# Substitutions in a minibinder against a ubiquitin-like domain-containing protein

The target was a ubiquitin-like domain-containing protein from Clupeocephala, possibly just one domain of it.

Target sequence: GGATSFCPINGHTIHLDNDLKTVSAYGLSSGTSVSLLILSRPVPFQVFIKNEKGQTETYDVTEDETVDSLQRKIFNKQRTPGDQQRLIYSGRQLESKKKLKDYDITSGSTIYMTLCLRGG

Starting binder: NKKIFENFADQILYFLESGMDTPANARILLEAAKDEKNKKAIKIARYFAYYVDSIRDEKEARKFIRFARKNGVSKRTLRKFRKVMLGQ

All structures and outcomes here were computed, and none was confirmed by experiment.

## Round 1: p.Asn7Gln and p.Ile28Glu

With p.Asn7Gln in helix 1 and p.Ile28Glu in helix 2, the binder ranked lower than the start. One substitution lengthened an amide side chain, and the other replaced a hydrocarbon with an acid. Neither binder could be placed reliably on the target, so no contacts explained the drop.

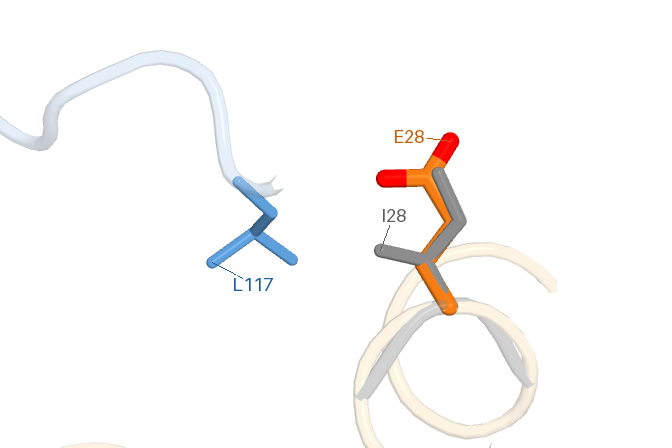
Binder p.Ile28Glu near target Leu117, with the old binder laid onto the new pose, the old side chain in gray, the new one in orange and the target in blue. Dashes in these pictures mark polar contacts in a single prediction; some don't hold up in repeat predictions, and the text doesn't count them.

## Round 2: p.Gln11Val and p.Ala32Val

The pair p.Gln11Val and p.Ala32Val was computed to be unfavorable relative to the start. Helices 1 and 2 each received a valine, whose branching close to the backbone generally suits helices poorly. That may have contributed, but the binding mode remained uncertain.

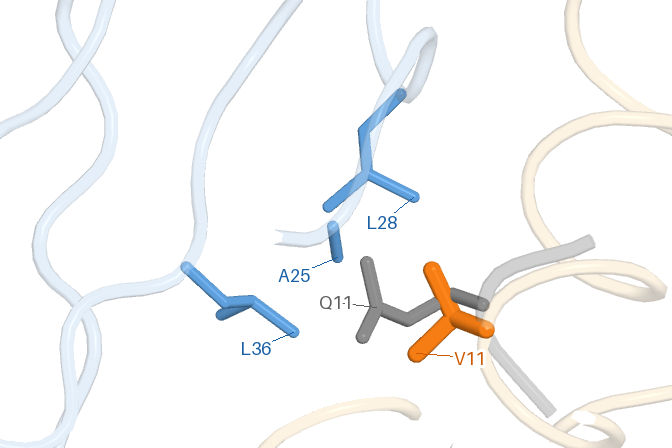
Binder p.Gln11Val with target Ala25, Leu28 and Leu36, the old binder superposed on the new pose.

## Round 3: p.Tyr14Phe and p.Phe15Arg

Changing neighbors in helix 1, p.Tyr14Phe and p.Phe15Arg, was predicted to be harmful. The binder lost a hydroxyl at position 14 and exchanged an aromatic ring for a flexible cation at 15. Without a trustworthy pose before or after, the cause stayed open.

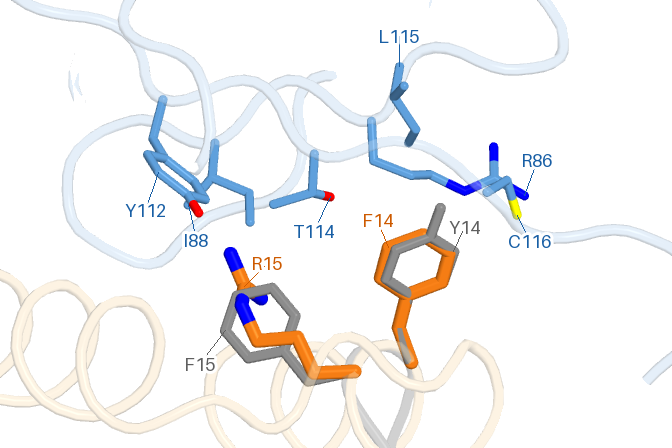
Binder p.Tyr14Phe and p.Phe15Arg with target Arg86, Ile88, Tyr112 and Thr114, the old binder overlaid on the new pose.

## Round 4: p.Gln11Met and p.Ala32Gly

Together, p.Gln11Met and p.Ala32Gly ranked lower, leaving the start as the working design. Methionine offered a flexible hydrophobic side chain in helix 1, while glycine may have loosened helix 2. The complex was again too uncertain to interpret.

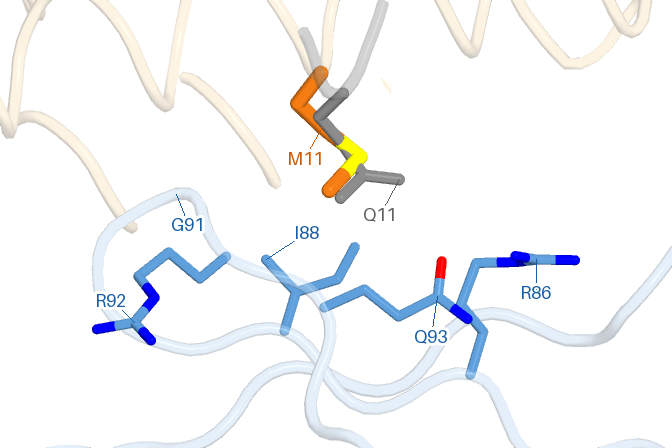
Binder p.Gln11Met beside target Arg86, Ile88, Gly91, Arg92 and Gln93.

## Round 5: p.Gln11Leu and p.Ile28Thr

The binder carrying p.Gln11Leu and p.Ile28Thr ranked far higher and became the working design. A well-defined complex now emerged. Leu11 in helix 1 rested against target Ile88 and Gly91, and Thr28 in helix 2 lay against Tyr112 and Thr114 on a target strand.

Leucine plausibly suited the nonpolar isoleucine and the exposed glycine backbone better than glutamine had. Threonine, smaller and more polar than isoleucine, may have better matched a surface bearing hydroxyl groups. Since the substitutions arrived together, neither could take the credit alone.

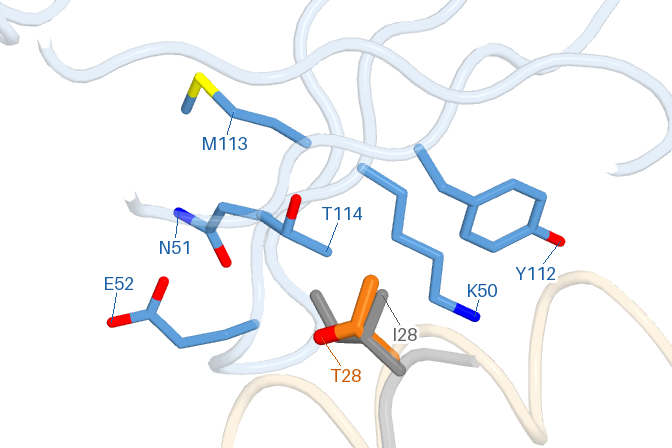
Binder p.Ile28Thr with target Lys50, Asn51, Glu52, Tyr112, Met113 and Thr114.

## Round 6: p.Asn7Lys

On its own, p.Asn7Lys was predicted to be very harmful. In the working design, Asn7 of helix 1 hydrogen-bonded to the backbone of target Ser90 and touched Gly91 and Arg92 in the same loop. With lysine, the binder no longer had a dependable placement. The longer side chain probably could not reproduce that bond, and its positive charge may have been unwelcome near target Arg92.

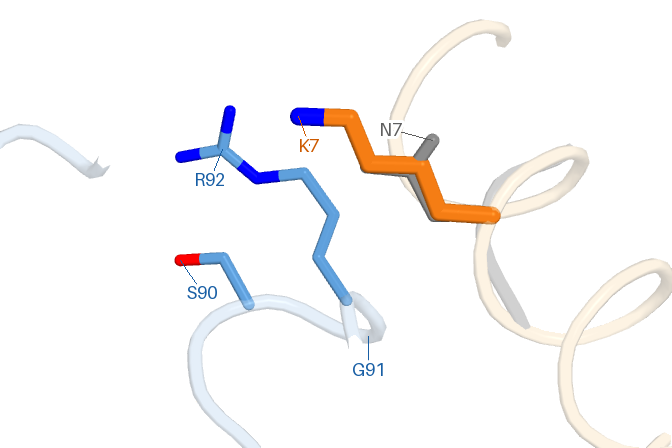
Binder p.Asn7Lys, laid onto the earlier pose, beside target Ser90, Gly91 and Arg92.

## Round 7: p.Met20Glu and p.Ala32Arg

Introducing p.Met20Glu and p.Ala32Arg was computed to be strongly unfavorable. Met20, in a binder loop, had leaned on target Arg86 and Cys116, while Ala32 in helix 2 had sat against target Tyr112. Glutamate might have been expected to pair with target Arg86, yet the pose became uncertain. Lost methionine packing or crowding by the new arginine could each have been responsible.

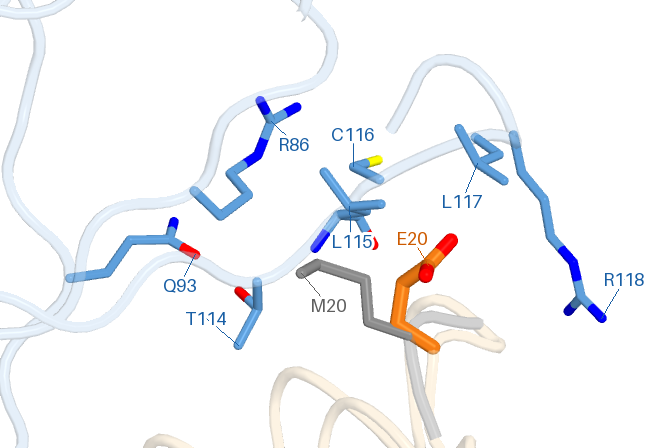
Binder p.Met20Glu, superposed on the earlier pose, with target residues including Arg86, Gln93 and Cys116.

## Round 8: p.Thr28Phe and p.Ala32Ser

The helix 2 substitutions p.Thr28Phe and p.Ala32Ser ranked far below the working design. Both original residues had contacted target Tyr112, with binder Thr28 also reaching target Thr114, and the variant lacked a clear binding mode. Phenylalanine may have been too large for the space, or serine a poorer partner for the tyrosine ring than alanine's methyl group.

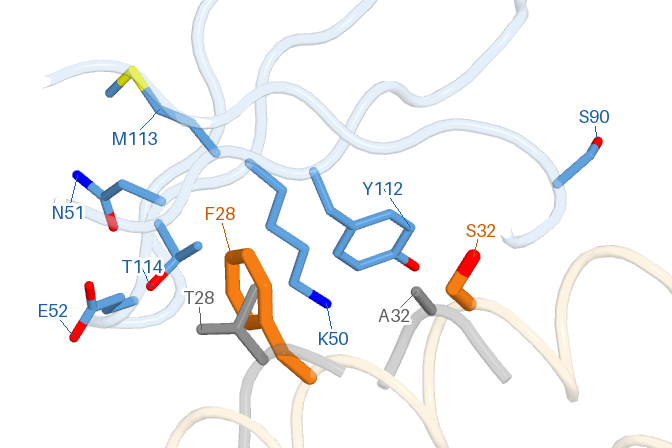
Binder p.Thr28Phe and p.Ala32Ser with target residues including Lys50, Ser90, Tyr112 and Thr114.

## Round 9: p.Phe8Gln and p.Glu36Leu

A strongly unfavorable result was computed for p.Phe8Gln with p.Glu36Leu. Phe8 in helix 1 had covered target Gly91, and Glu36 in helix 2 had touched and hydrogen-bonded to target Ser90. Glutamine lacks the flat ring, and a leucine side chain cannot form that bond. Either loss at this target loop could explain why the variant was not placed with confidence.

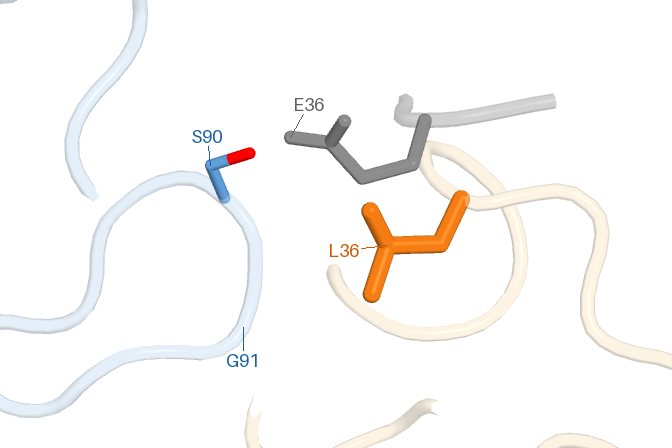
Binder p.Glu36Leu next to target Ser90 and Gly91.

## Round 10: p.Asp35Leu

The single substitution p.Asp35Leu ranked far lower. Asp35 in helix 2 had lain against target Tyr112, and no reliable pose survived its replacement. Leucine beside an aromatic ring can look attractive, but tyrosine also has a polar tip, and this spot apparently preferred a short polar partner.

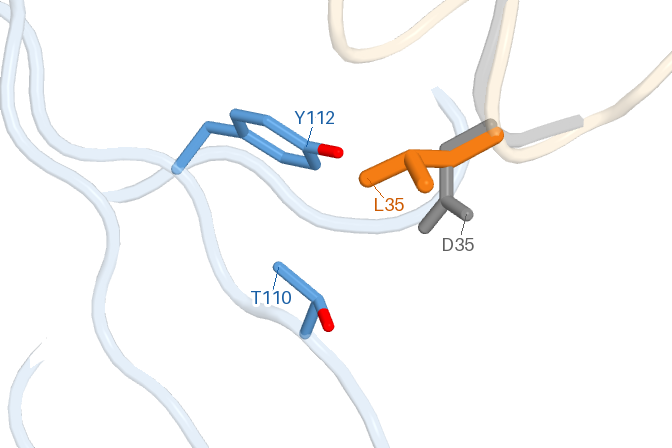
Binder p.Asp35Leu, overlaid on the earlier pose, with target Thr110 and Tyr112.

## Round 11: p.Glu31Gly

Removing a helix 2 side chain through p.Glu31Gly was predicted to be harmful. Binder Glu31 had rested on target Tyr112, whereas glycine only grazed it. The complex stayed defined, so the cost probably came from thinner packing around the tyrosine, a less stable helix, or both.

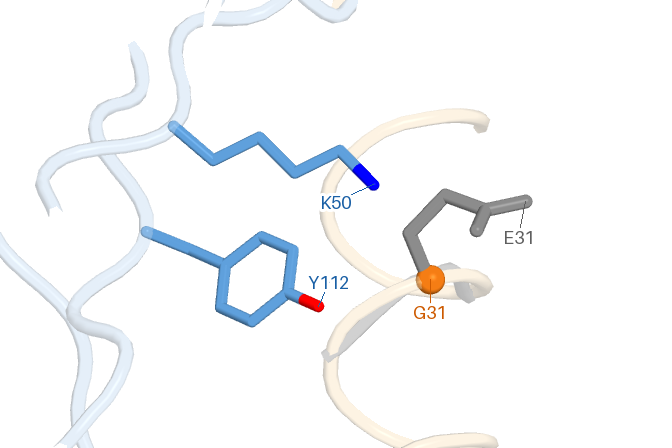
Binder p.Glu31Gly near target Lys50 and Tyr112.

## Round 12: p.Phe8His and p.Ala24His

The design ranked far lower with p.Phe8His and p.Ala24His, and its position on the target became doubtful. Histidine kept a ring at binder position 8, but a smaller, more polar one that may have covered target Gly91 poorly. Ala24 in helix 2 had made no consistent target contact, although added bulk there could also have interfered.

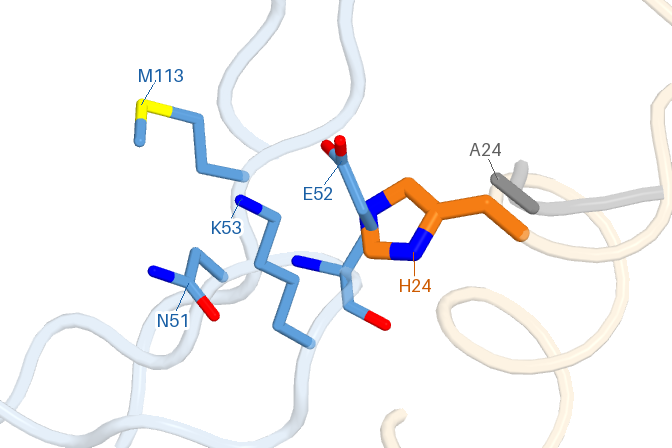
Binder p.Ala24His, laid onto the earlier pose, with target Asn51, Glu52, Lys53 and Met113.

## Round 13: p.Tyr14Thr and p.Asn38Ser

The combination of p.Tyr14Thr and p.Asn38Ser was predicted to be harmless, ranking about level with the working design, and was not kept. Binder Tyr14 had packed against target Gln93, which threonine scarcely reached. Position 38, in a binder loop, had no lasting contact in either form. The packing against target Gln93 therefore seemed dispensable.

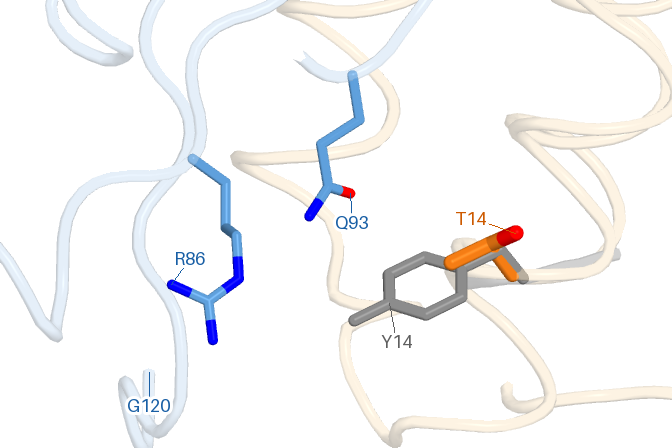
Binder p.Tyr14Thr with target Arg86, Gln93 and Gly120.

## Round 14: p.Asn7Gln and p.Thr28Arg

Pairing p.Asn7Gln with p.Thr28Arg was computed to be highly unfavorable and left no convincing pose. Glutamine retained the amide of binder Asn7, but its extra length may have spoiled the bond to the target Ser90 backbone. Arginine put a long, charged side chain where compact threonine had fitted against target Tyr112 and Thr114. Their effects could not be separated.

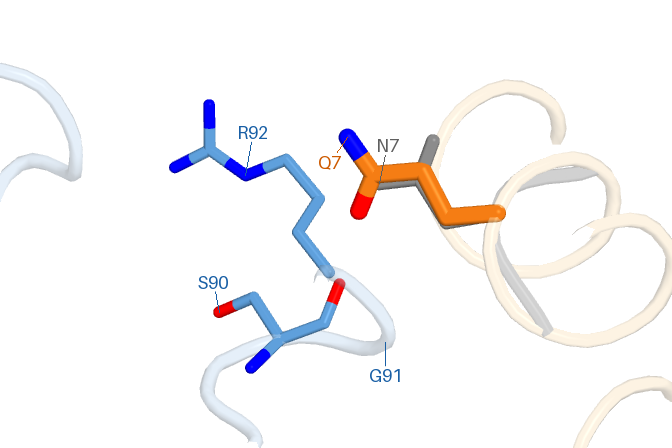
Binder p.Asn7Gln, superposed on the earlier pose, beside target Ser90, Gly91 and Arg92.

## Round 15: p.Phe15Tyr

Adding a hydroxyl through p.Phe15Tyr was predicted to be helpful, and the substitution joined the working design. Phe15 in helix 1 had pressed against target Thr114. Tyrosine preserved that contact and added a hydrogen bond to the same residue, while binder Ile4 came into contact with target Ser90. Threonine offers both a methyl and a hydroxyl, so a ring with a polar tip plausibly matched it more completely.

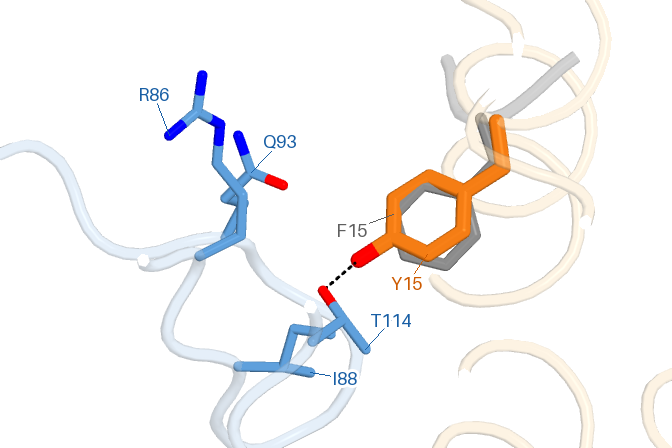
Binder p.Phe15Tyr among target Arg86, Ile88, Gln93 and Thr114.

## Round 16: p.Tyr50Arg and p.Thr77Lys

With p.Tyr50Arg in helix 3 and p.Thr77Lys in helix 5, the binder ranked higher, and both were carried forward. Neither position engaged the target steadily before or after, so contacts did not explain the gain. An indirect effect on the binder's fold or charge was possible.

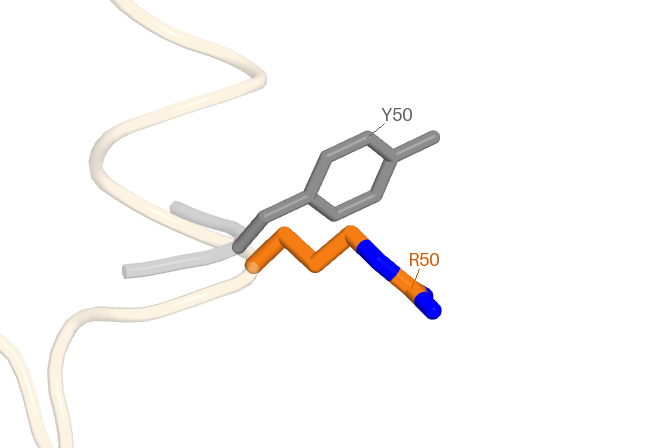
Binder p.Tyr50Arg, with no target residue close enough to be drawn.

## Round 17: p.Leu11Thr and p.Tyr15Ser

The helix 1 pair p.Leu11Thr and p.Tyr15Ser ranked far lower than the updated working design. Binder Thr11 hydrogen-bonded to the target Gly91 backbone but gave up leucine's packing against target Ile88 and Gly91. Binder Ser15 bonded to target Arg86, while tyrosine's contacts with target Thr114 disappeared.

Elsewhere, binder Asn7 and Leu29 picked up contacts with target Arg92 and Ile88, respectively. Binder Ile4 left target Ser90, and binder Asn25 lost its hydrogen bond to the target Leu115 backbone. The new interactions apparently could not make up for what the larger side chains had provided.

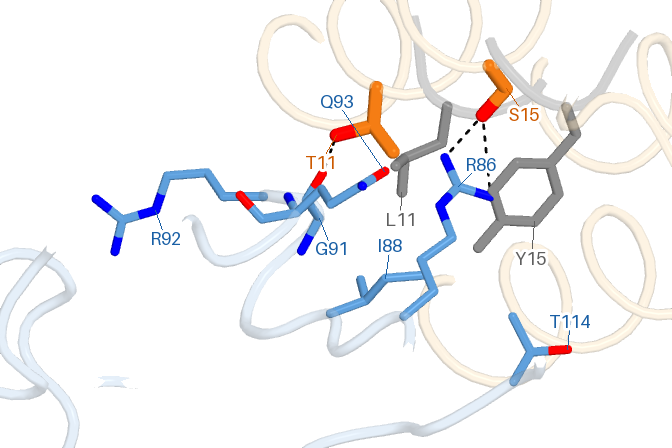
Binder p.Leu11Thr and p.Tyr15Ser with target residues including Arg86, Ile88, Gly91 and Thr114.

## Round 18: p.Asp57Ser

The substitution p.Asp57Ser was computed to be roughly neutral and was not adopted. This binder loop position made no persistent target contact with either side chain, consistent with its charge mattering little.

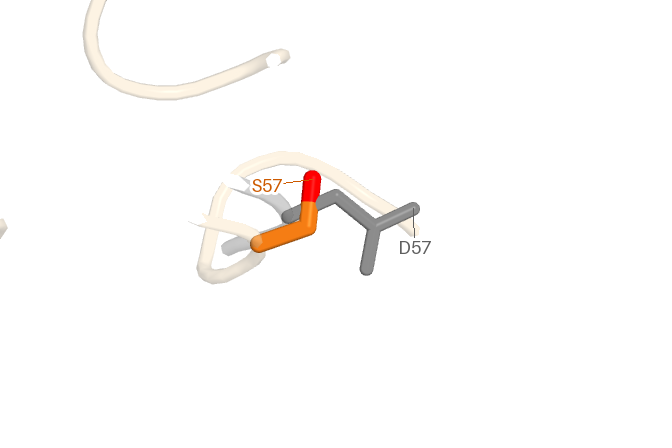
Binder p.Asp57Ser, with no target residue near enough to show.

## Round 19: p.Tyr15Asn and p.Glu31Asp

Shortening side chains with p.Tyr15Asn and p.Glu31Asp was predicted to be severely harmful, and the pose became unreliable. Asparagine lacked the ring and reach with which binder Tyr15 had met target Thr114, and aspartate kept the charge of binder Glu31 but may have fallen short of target Tyr112. Both readings agreed with the earlier truncations at these positions, though neither was isolated here.

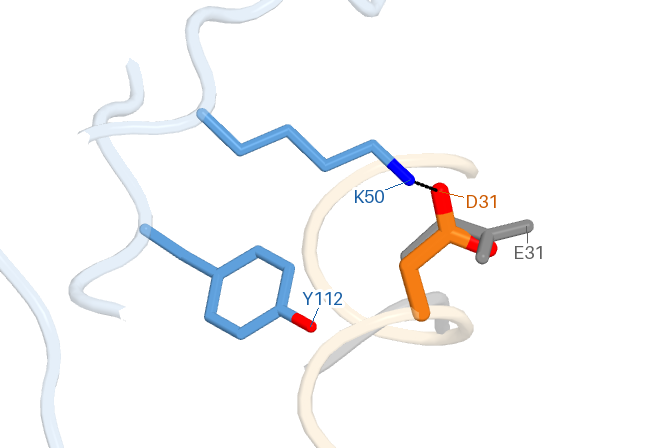
Binder p.Glu31Asp beside target Lys50 and Tyr112.

## The resulting design

The best design overall came from round 16 and ranked far higher than the start, with a confidently predicted interface. It carried p.Gln11Leu, p.Phe15Tyr, p.Ile28Thr, p.Tyr50Arg and p.Thr77Lys.

Final binder: NKKIFENFADLILYYLESGMDTPANARTLLEAAKDEKNKKAIKIARYFARYVDSIRDEKEARKFIRFARKNGVSKRKLRKFRKVMLGQ

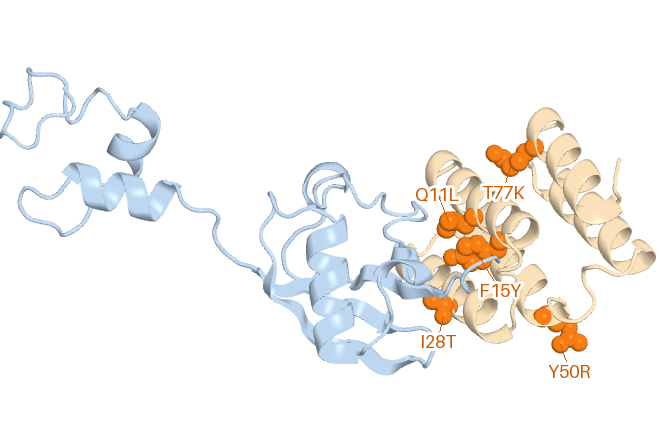
The whole final complex, with the target in pale blue, the binder in pale orange and side chains that differ from the start as orange spheres.

## What this target wants from a binder

Around target Ile88 and the Ser90–Gly91 loop, the predictions favored nonpolar packing flanked by well-placed hydrogen bonds. Binder Leu11 and Phe8 supplied the packing, joined by Ile4, while binder Asn7 and Glu36 bonded to target Ser90. Of these, only position 7 was tested alone.

Along the target strand bearing Tyr112 and Thr114, they favored a hydroxyl-bearing ring at binder position 15 and compact residues at 28 and 32, namely threonine and alanine. Binder Glu31 and Asp35 also met target Tyr112, with Asp35 hydrogen-bonded to it in the final model. Nearby, binder Met20 lay against target Arg86 and Cys116, and binder Asn25 bonded to the target Leu115 backbone.

The predictions argued against lysine at binder position 7, glycine at 31 and leucine at 35. Paired substitutions also cautioned against bulk at 28 or 32, small polar residues at 11 and 15, polar replacements at 8 and an acid at 20. Binder positions 38 and 57 appeared tolerant, as did 14 when tested with threonine, although Tyr14 bonded to target Arg86 in the final model. Overall, the predictions favored a hydrogen bond added to existing packing over one gained at its expense.